Scientist: The target is a stress responsive alpha-beta barrel domain-containing protein from Microbacteriaceae: MTIRHVVAWKLNAVDSVQHAEHREQIAKALLDLLPLIPEIESMSVGKNSLFPKDNFDLVLIADYPDVEALNTYIEHPEHRRVAGFIRSLVRERACVDFEL

The starting nanobody, numbered sequentially rather than by an antibody scheme, is: EVQLVESGGGLVQPGGSLRLSCAASGFTFKYDEMSWVRQAPGKGLEWIGRIWNDGDTNYNPSLKSLVTISRDNSKNTLYLQMNSLRAEDTATYYCARVSYRGMWSNDPGIDGLDYWGQGTTVTVSS

Structure prediction before any mutation:
Amino acid sequence: MTIRHVVAWKLNAVDSVQHAEHREQIAKALLDLLPLIPEIESMSVGKNSLFPKDNFDLVLIADYPDVEALNTYIEHPEHRRVAGFIRSLVRERACVDFEL
Amino acid sequence: EVQLVESGGGLVQPGGSLRLSCAASGFTFKYDEMSWVRQAPGKGLEWIGRIWNDGDTNYNPSLKSLVTISRDNSKNTLYLQMNSLRAEDTATYYCARVSYRGMWSNDPGIDGLDYWGQGTTVTVSS
Repeated sequence: MTIRHVVAWKLNAVDSVQHAEHREQIAKALLDLLPLIPEIESMSVGKNSLFPKDNFDLVLIADYPDVEALNTYIEHPEHRRVAGFIRSLVRERACVDFEL
Repeated sequence: EVQLVESGGGLVQPGGSLRLSCAASGFTFKYDEMSWVRQAPGKGLEWIGRIWNDGDTNYNPSLKSLVTISRDNSKNTLYLQMNSLRAEDTATYYCARVSYRGMWSNDPGIDGLDYWGQGTTVTVSS
């Protein structure tokens, strides 16, 4: 049963140039996991383009073949490194995992 | 298999100092946040603090002046330095790994810890 993993973040940067830079760095760090973690079936990163005062700033949408694959991704050393990096740059996170 | 092994406990006199160690294996220690927790005899668990993978720390406000958490990522080892120890600091001290979900909490507490060591006992007595 394919699992869709959806994560949204609100960045902590207050400066608009730094905010844009951090958002690009996060997106790159996430997408660079694709060649390193075979359990990822698909991954896309969306940057918020509307209603910045109301909306979160960035979204990850990724698919995994089952819960075991998602857990392997979560525990993967490269993912844990990227998660720690992201945590340093964000002030809010929301996550939904669901079956397709 | 994730393993956490505490050491360095023992008998110490009031006012003394002690450094506890926690040897980690079975995961990539340098990428994970870690925590210390203690349990005095007959009492509940008391969260001491956490340390991020980069060395930044956050402490239980009531214990902040008594403790320092540090880590050596090259040795896969977590440390707890305790100073000016008092009889009420007598407890079993545990190291624990912050869960993936716990890392996103501003106040992770006990509930944000997924793997625990067996503990090392510190006794503060004359």

Colleague: Every structure and binding effect here is a computed prediction, not a measurement.

Scientist: Do the binder swaps T28F and Y100L together do anything to binding?

Colleague: Yes, they weaken predicted binding, so the starting design remains the incumbent. T28 in CDR1 only grazes target P77, while Y100 in CDR3 rests against target I74, H79, A83 and R93 and hydrogen-bonds to R93. Leucine cannot make that side-chain bond, but the variant has no reliable pose to show the cause.

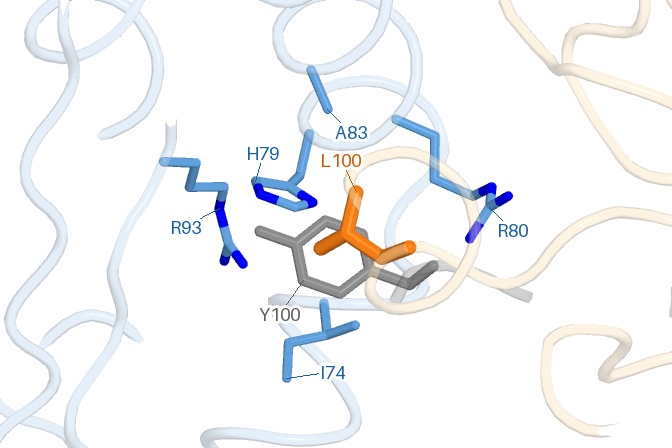
Y100L, with the old side chain gray, the new one orange, and target I74, H79, R80, A83 and R93 blue. The close-ups each come from a single predicted structure, whose polar contacts are dashed; a bond that most other predictions lack is treated as absent in the text.

Scientist: Is W52E with R97G enhancing, neutral or detrimental?

Colleague: Strongly detrimental to predicted affinity. W52 in CDR2 lies against target R87, and R97 in CDR3 forms a salt bridge with target E75. Losing either could matter, though the new binding geometry is uncertain.

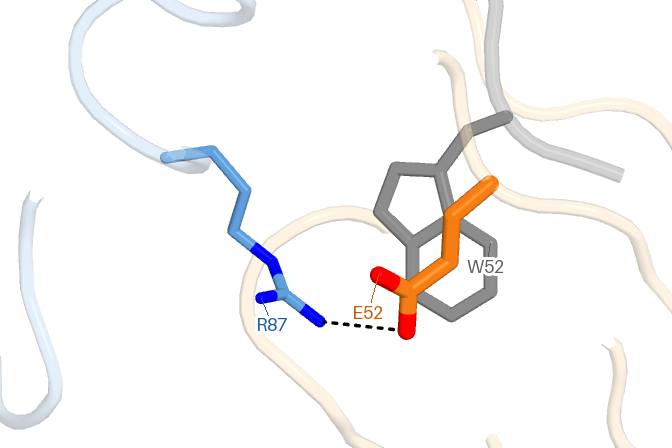
W52E beside target R87.

Scientist: Is T28V with W104Y a neutral change?

Colleague: No, it's predicted to be detrimental. W104 in CDR3 nestles among target A83, I86, R87 and R93. Tyrosine's smaller ring may cover that patch less well, but position 28 changes too, and no dependable pose emerges.

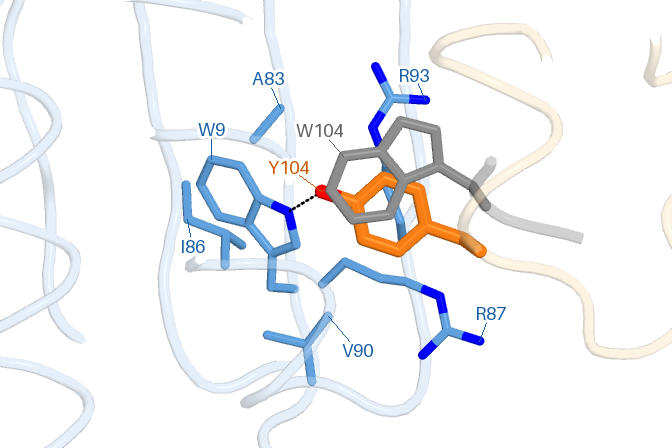
W104Y among target W9, A83, I86, R87, V90 and R93.

Scientist: Does W52Y with Y100S affect binding at all?

Colleague: Yes, it greatly weakens modelled binding. Position 52, originally against target R87, stays aromatic, whereas serine removes the ring lying along the target helix at I74, H79 and A83. Lost packing is plausible, though the variant cannot be placed reliably.

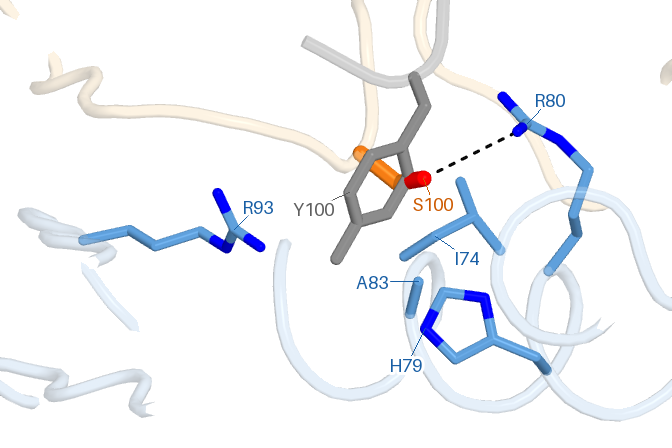
Y100S near target I74, H79, A83 and R93.

Scientist: How would you classify R97G with R101G?

Colleague: Highly detrimental, by prediction. These CDR3 arginines pair with target E75 and D97, respectively. Glycines remove both charges and may loosen the loop, which could explain why the pose is unresolved.

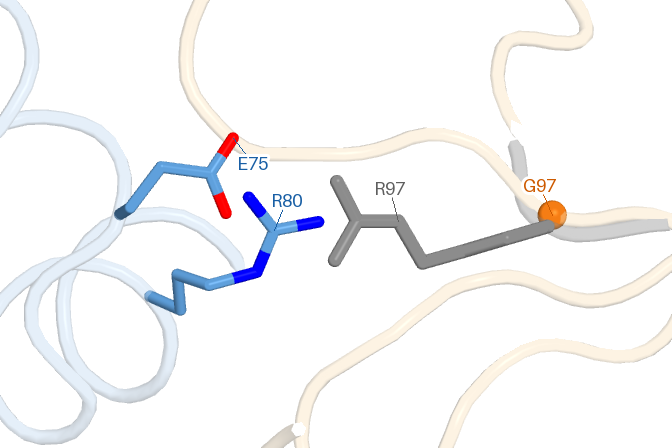
R97G overlaid on the earlier design's pose, beside target E75 and R80.

Scientist: Is R101Q with W104F neutral for binding?

Colleague: No, predicted binding is far worse. Glutamine cannot keep the salt bridge to target D97, and phenylalanine offers less surface to the patch around target I86 and R87. Without a trustworthy pose, either explanation is tentative.

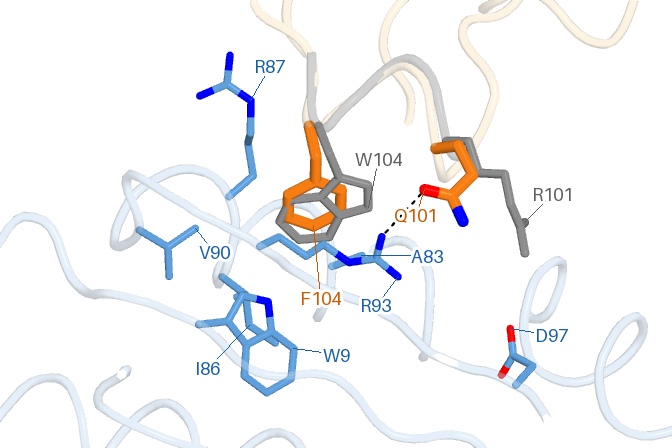
R101Q and W104F with target A83, I86, R87, R93 and D97.

Scientist: Do Y31F and Y100R do anything to binding?

Colleague: Yes, they're expected to weaken it sharply, so the starting design is still the incumbent. Y31 in CDR1 contacts target P77, R80 and R81, and phenylalanine keeps its ring. Arginine at 100 might be repelled by target R80 and R93, but its placement is unclear.

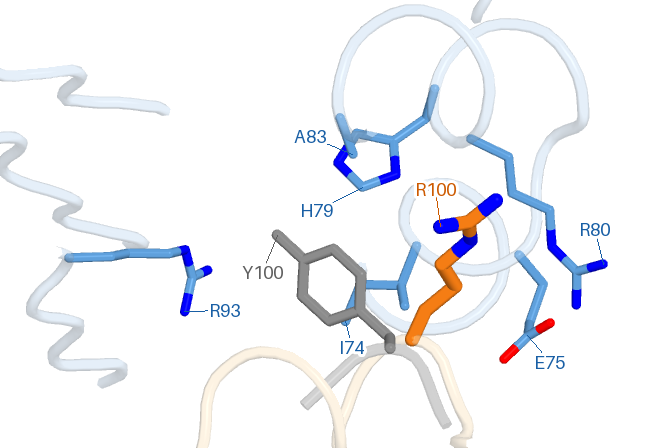
Y100R near target I74, E75, H79, R80 and R93.

Scientist: Is E33D alone enhancing, neutral or detrimental?

Colleague: Enhancing in the prediction, and it joins the incumbent. E33 in CDR1 scarcely meets target R87, whereas aspartate forms a salt bridge with it. The shorter side chain apparently positions the same charge better, even though binder D32 and W52 lose packing against target R80 and R87, respectively.

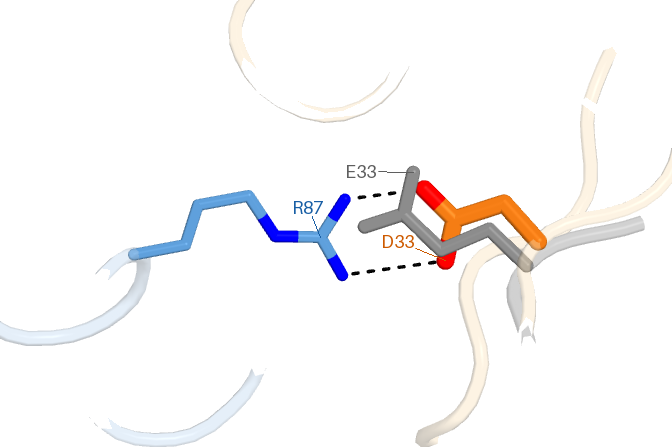
E33D beside target R87.

Scientist: Is D32G with N53D a neutral change?

Colleague: No, it's predicted to be beneficial, and both swaps carry forward. Glycine gives up the salt bridge to target R80, while position 53 in CDR2 turns a hydrogen bond with target R87 into a salt bridge. Binder Y100 also trades target R93 for packing on R80 and a hydrogen bond to H79. More negative charge around R87 may help, but this trial doesn't separate the swaps.

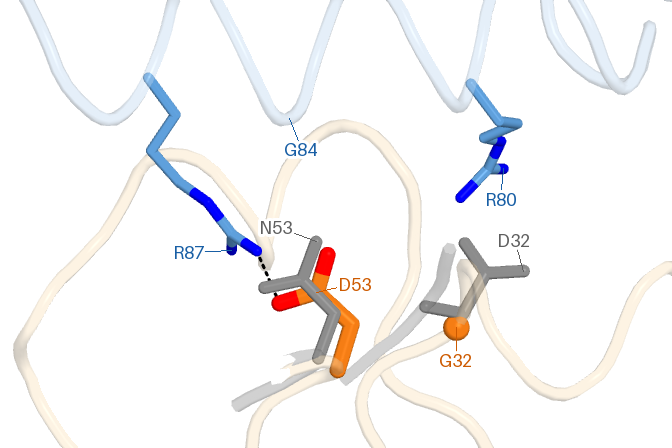
N53D and D32G with target R80, G84 and R87.

Scientist: Does Y100V with G112Y change binding at all?

Colleague: Yes, it strengthens computed binding, and both swaps enter the incumbent. Valine keeps target I74 and R80, leaves H79, and meets E75 through packing and a backbone hydrogen bond. Position 112 in CDR3 has no stable target contact before or after.

The pose shifts too. Binder Y31 moves from target R80 to G84 and F85, binder R97 exchanges its salt bridge to target E75 for packing on R80, and binder W104 leaves target A83. Compact valine may let the loop settle differently against the helix.

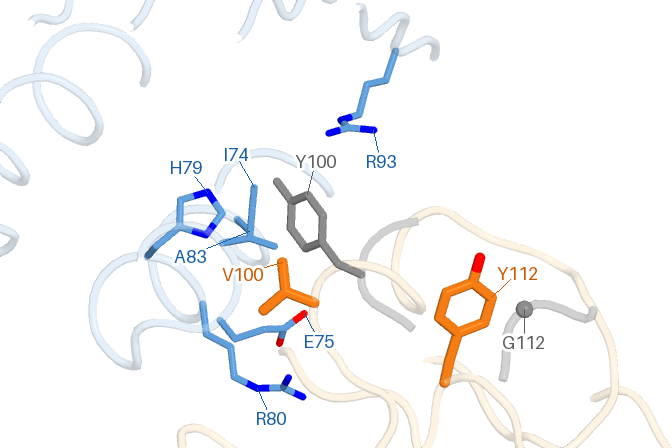
Y100V and G112Y with target I74, E75, H79 and R80.

Scientist: How would you classify S99G?

Colleague: Strongly detrimental to predicted affinity. S99 in CDR3 only brushes target E75 and R80, and glycine still brushes R80. Yet binder V100 and R101 lose their backbone hydrogen bonds to E75, and V100 its packing there. Serine probably supports a loop shape that flexible glycine doesn't hold.

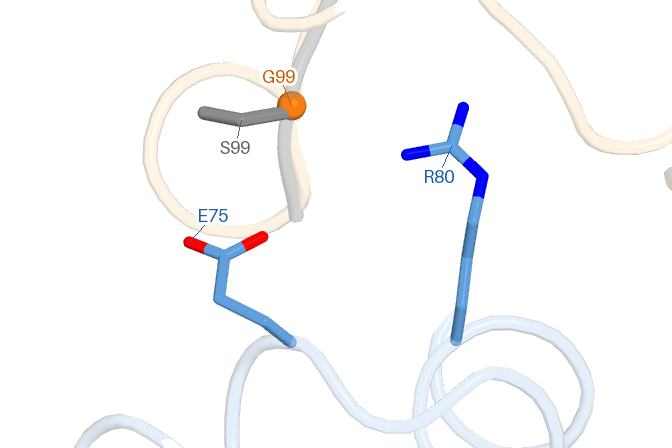
S99G near target E75 and R80.

Scientist: Is D33E with W52D neutral?

Colleague: No, it's very damaging to modelled binding. Position 33 keeps its salt bridge to target R87, and position 52 goes from a glancing contact to a bridge of its own, but binder D53 loses its bridge. The clustered acids may compete for the arginine and repel one another.

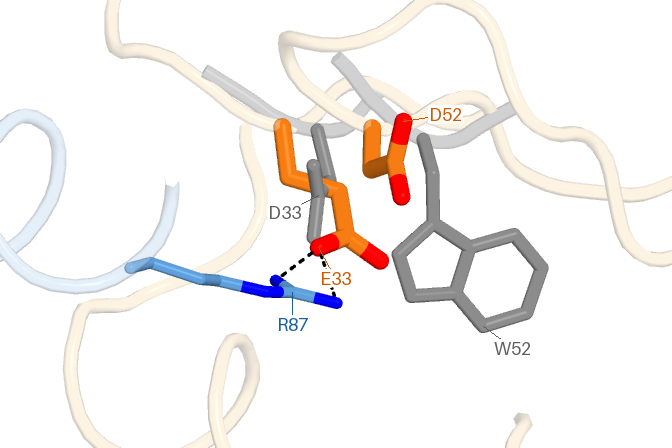
D33E and W52D around target R87.

Scientist: Do D53N and V100Y do anything to binding?

Colleague: Yes, predicted binding falls steeply. The salt bridge from 53 to target R87 becomes a hydrogen bond. Tyrosine reaches target H79, A83 and R93 but abandons E75, while binder R101 loses its hold on target I74 and E75. The new contacts apparently don't compensate.

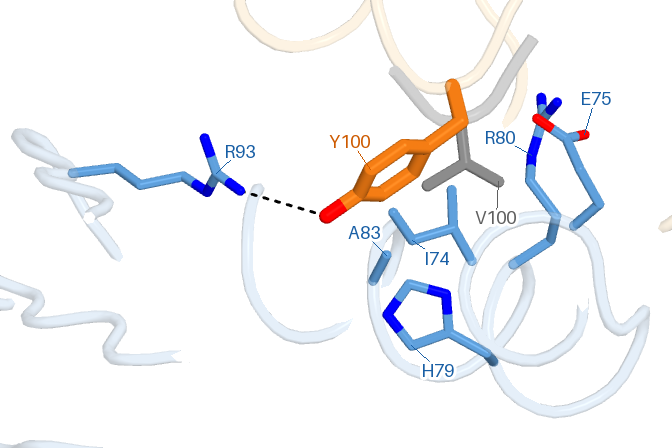
V100Y among target I74, E75, H79, R80, A83 and R93.

Scientist: Is W52Q with D53Q enhancing, neutral or detrimental?

Colleague: About neutral in the prediction, so the incumbent stays. Q52 hydrogen-bonds to target R87, which tryptophan only grazes. Q53 replaces the salt bridge with packing on target G84 and R87 and a hydrogen bond to G84's backbone, while binder M103 leaves target A83. Uncharged polar contacts seem able to stand in for the charge here.

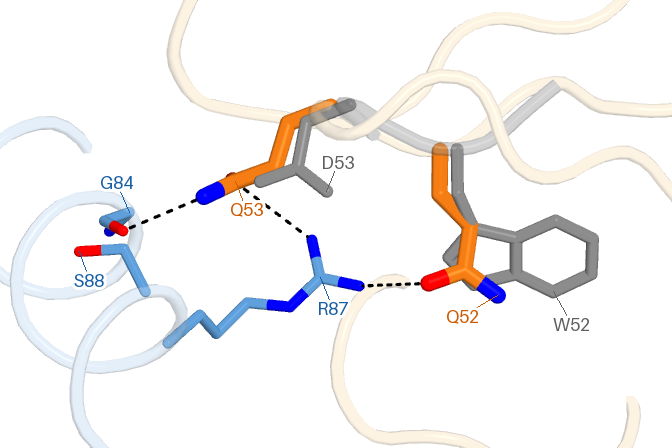
W52Q and D53Q with target G84, R87 and S88.

Scientist: Is S99F neutral as far as binding goes?

Colleague: No, it's predicted to be severely detrimental. Serine sits lightly beside target E75 and R80, where a bulky ring may not fit, though there is no credible pose to confirm a clash.

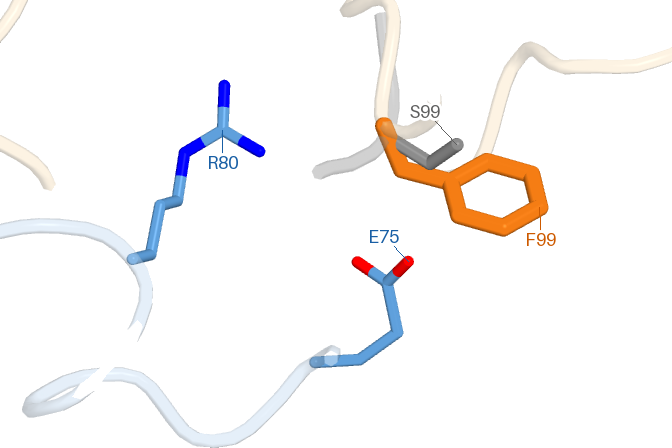
S99F overlaid on the earlier design's pose, near target E75 and R80.

Scientist: Does D53N with S99G affect binding?

Colleague: Yes, it greatly weakens computed binding. Asparagine again offers target R87 a hydrogen bond in place of a salt bridge, and binder V100 and R101 again lose their backbone bonds to target E75. S99G is very harmful alone, so D53N's share is unknown.

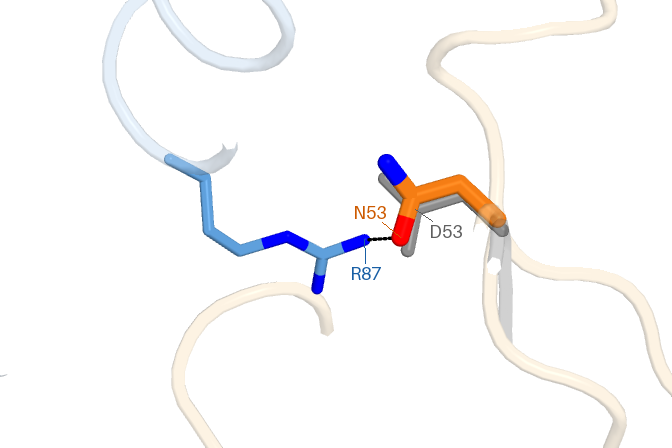
D53N beside target R87.

Scientist: How would you classify V100Y by itself?

Colleague: Strongly detrimental to expected affinity. Tyrosine gains target H79, A83 and R93 but loses E75. Binder R101 lets go of target N71 and I74, and binder R97 stops packing against target R80. This trial isolates valine's advantage with Y112 present, and suggests that the larger ring unsettles its neighbours.

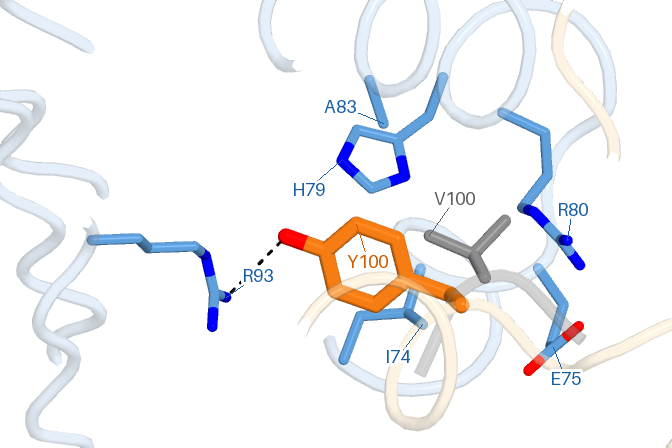
V100Y with target I74, E75, H79, R80, A83 and R93.

Scientist: Is D33E with V100Y a neutral change?

Colleague: No, predicted binding is much worse. E33 keeps the bridge to target R87, but tyrosine trades target E75 for H79. The pose shifts: binder Y31 leaves target G84 and F85 for R80, binder W52 rests on target R87 again, and binder R97 regains its bridge to target E75. V100Y alone could account for the decline.

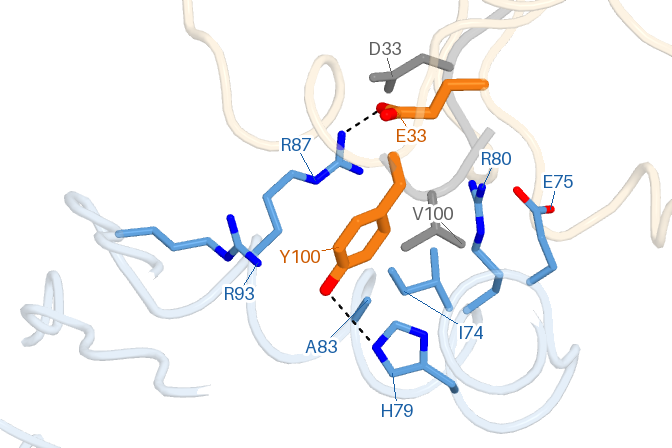
V100Y and D33E with target I74, E75, H79, R80 and R87.

Scientist: Which design is best overall?

Colleague: The incumbent carrying D32G, E33D, N53D, Y100V and G112Y. It is predicted to bind far better than the start, with a confidently modelled interface.

Its sequence is: EVQLVESGGGLVQPGGSLRLSCAASGFTFKYGDMSWVRQAPGKGLEWIGRIWDDGDTNYNPSLKSLVTISRDNSKNTLYLQMNSLRAEDTATYYCARVSVRGMWSNDPGIDYLDYWGQGTTVTVSS

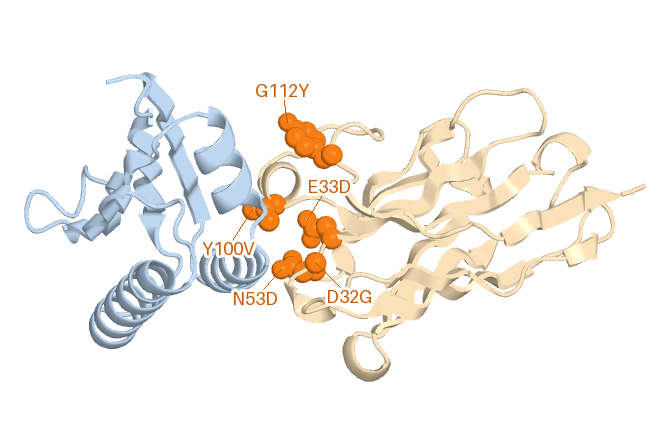
The final complex, with the target pale blue, the binder pale orange, and side chains that differ from the start as orange spheres.

Scientist: What does this target want from a binder?

Colleague: The predictions favor well-placed partners for target R87: aspartate at binder position 33, plus either aspartate at 53 or glutamines at both 52 and 53. At target I74, E75 and R80, they favor serine at binder 99 and compact valine at 100, with V100 and R101 making backbone hydrogen bonds to E75.

Larger binder side chains supply further packing: Y31 on target G84 and F85, R97 on target R80, M103 on target A83 and R87, and W104 on target R87, V90 and R93. Binder G32 and Y112 are carried along without separate evidence of benefit.

The predictions disfavor glycine or phenylalanine at 99 and a return to tyrosine at 100. Less certainly, since those swaps come only in pairs, they also disfavor another acid at 52 and smaller replacements for binder R97, R101 or W104.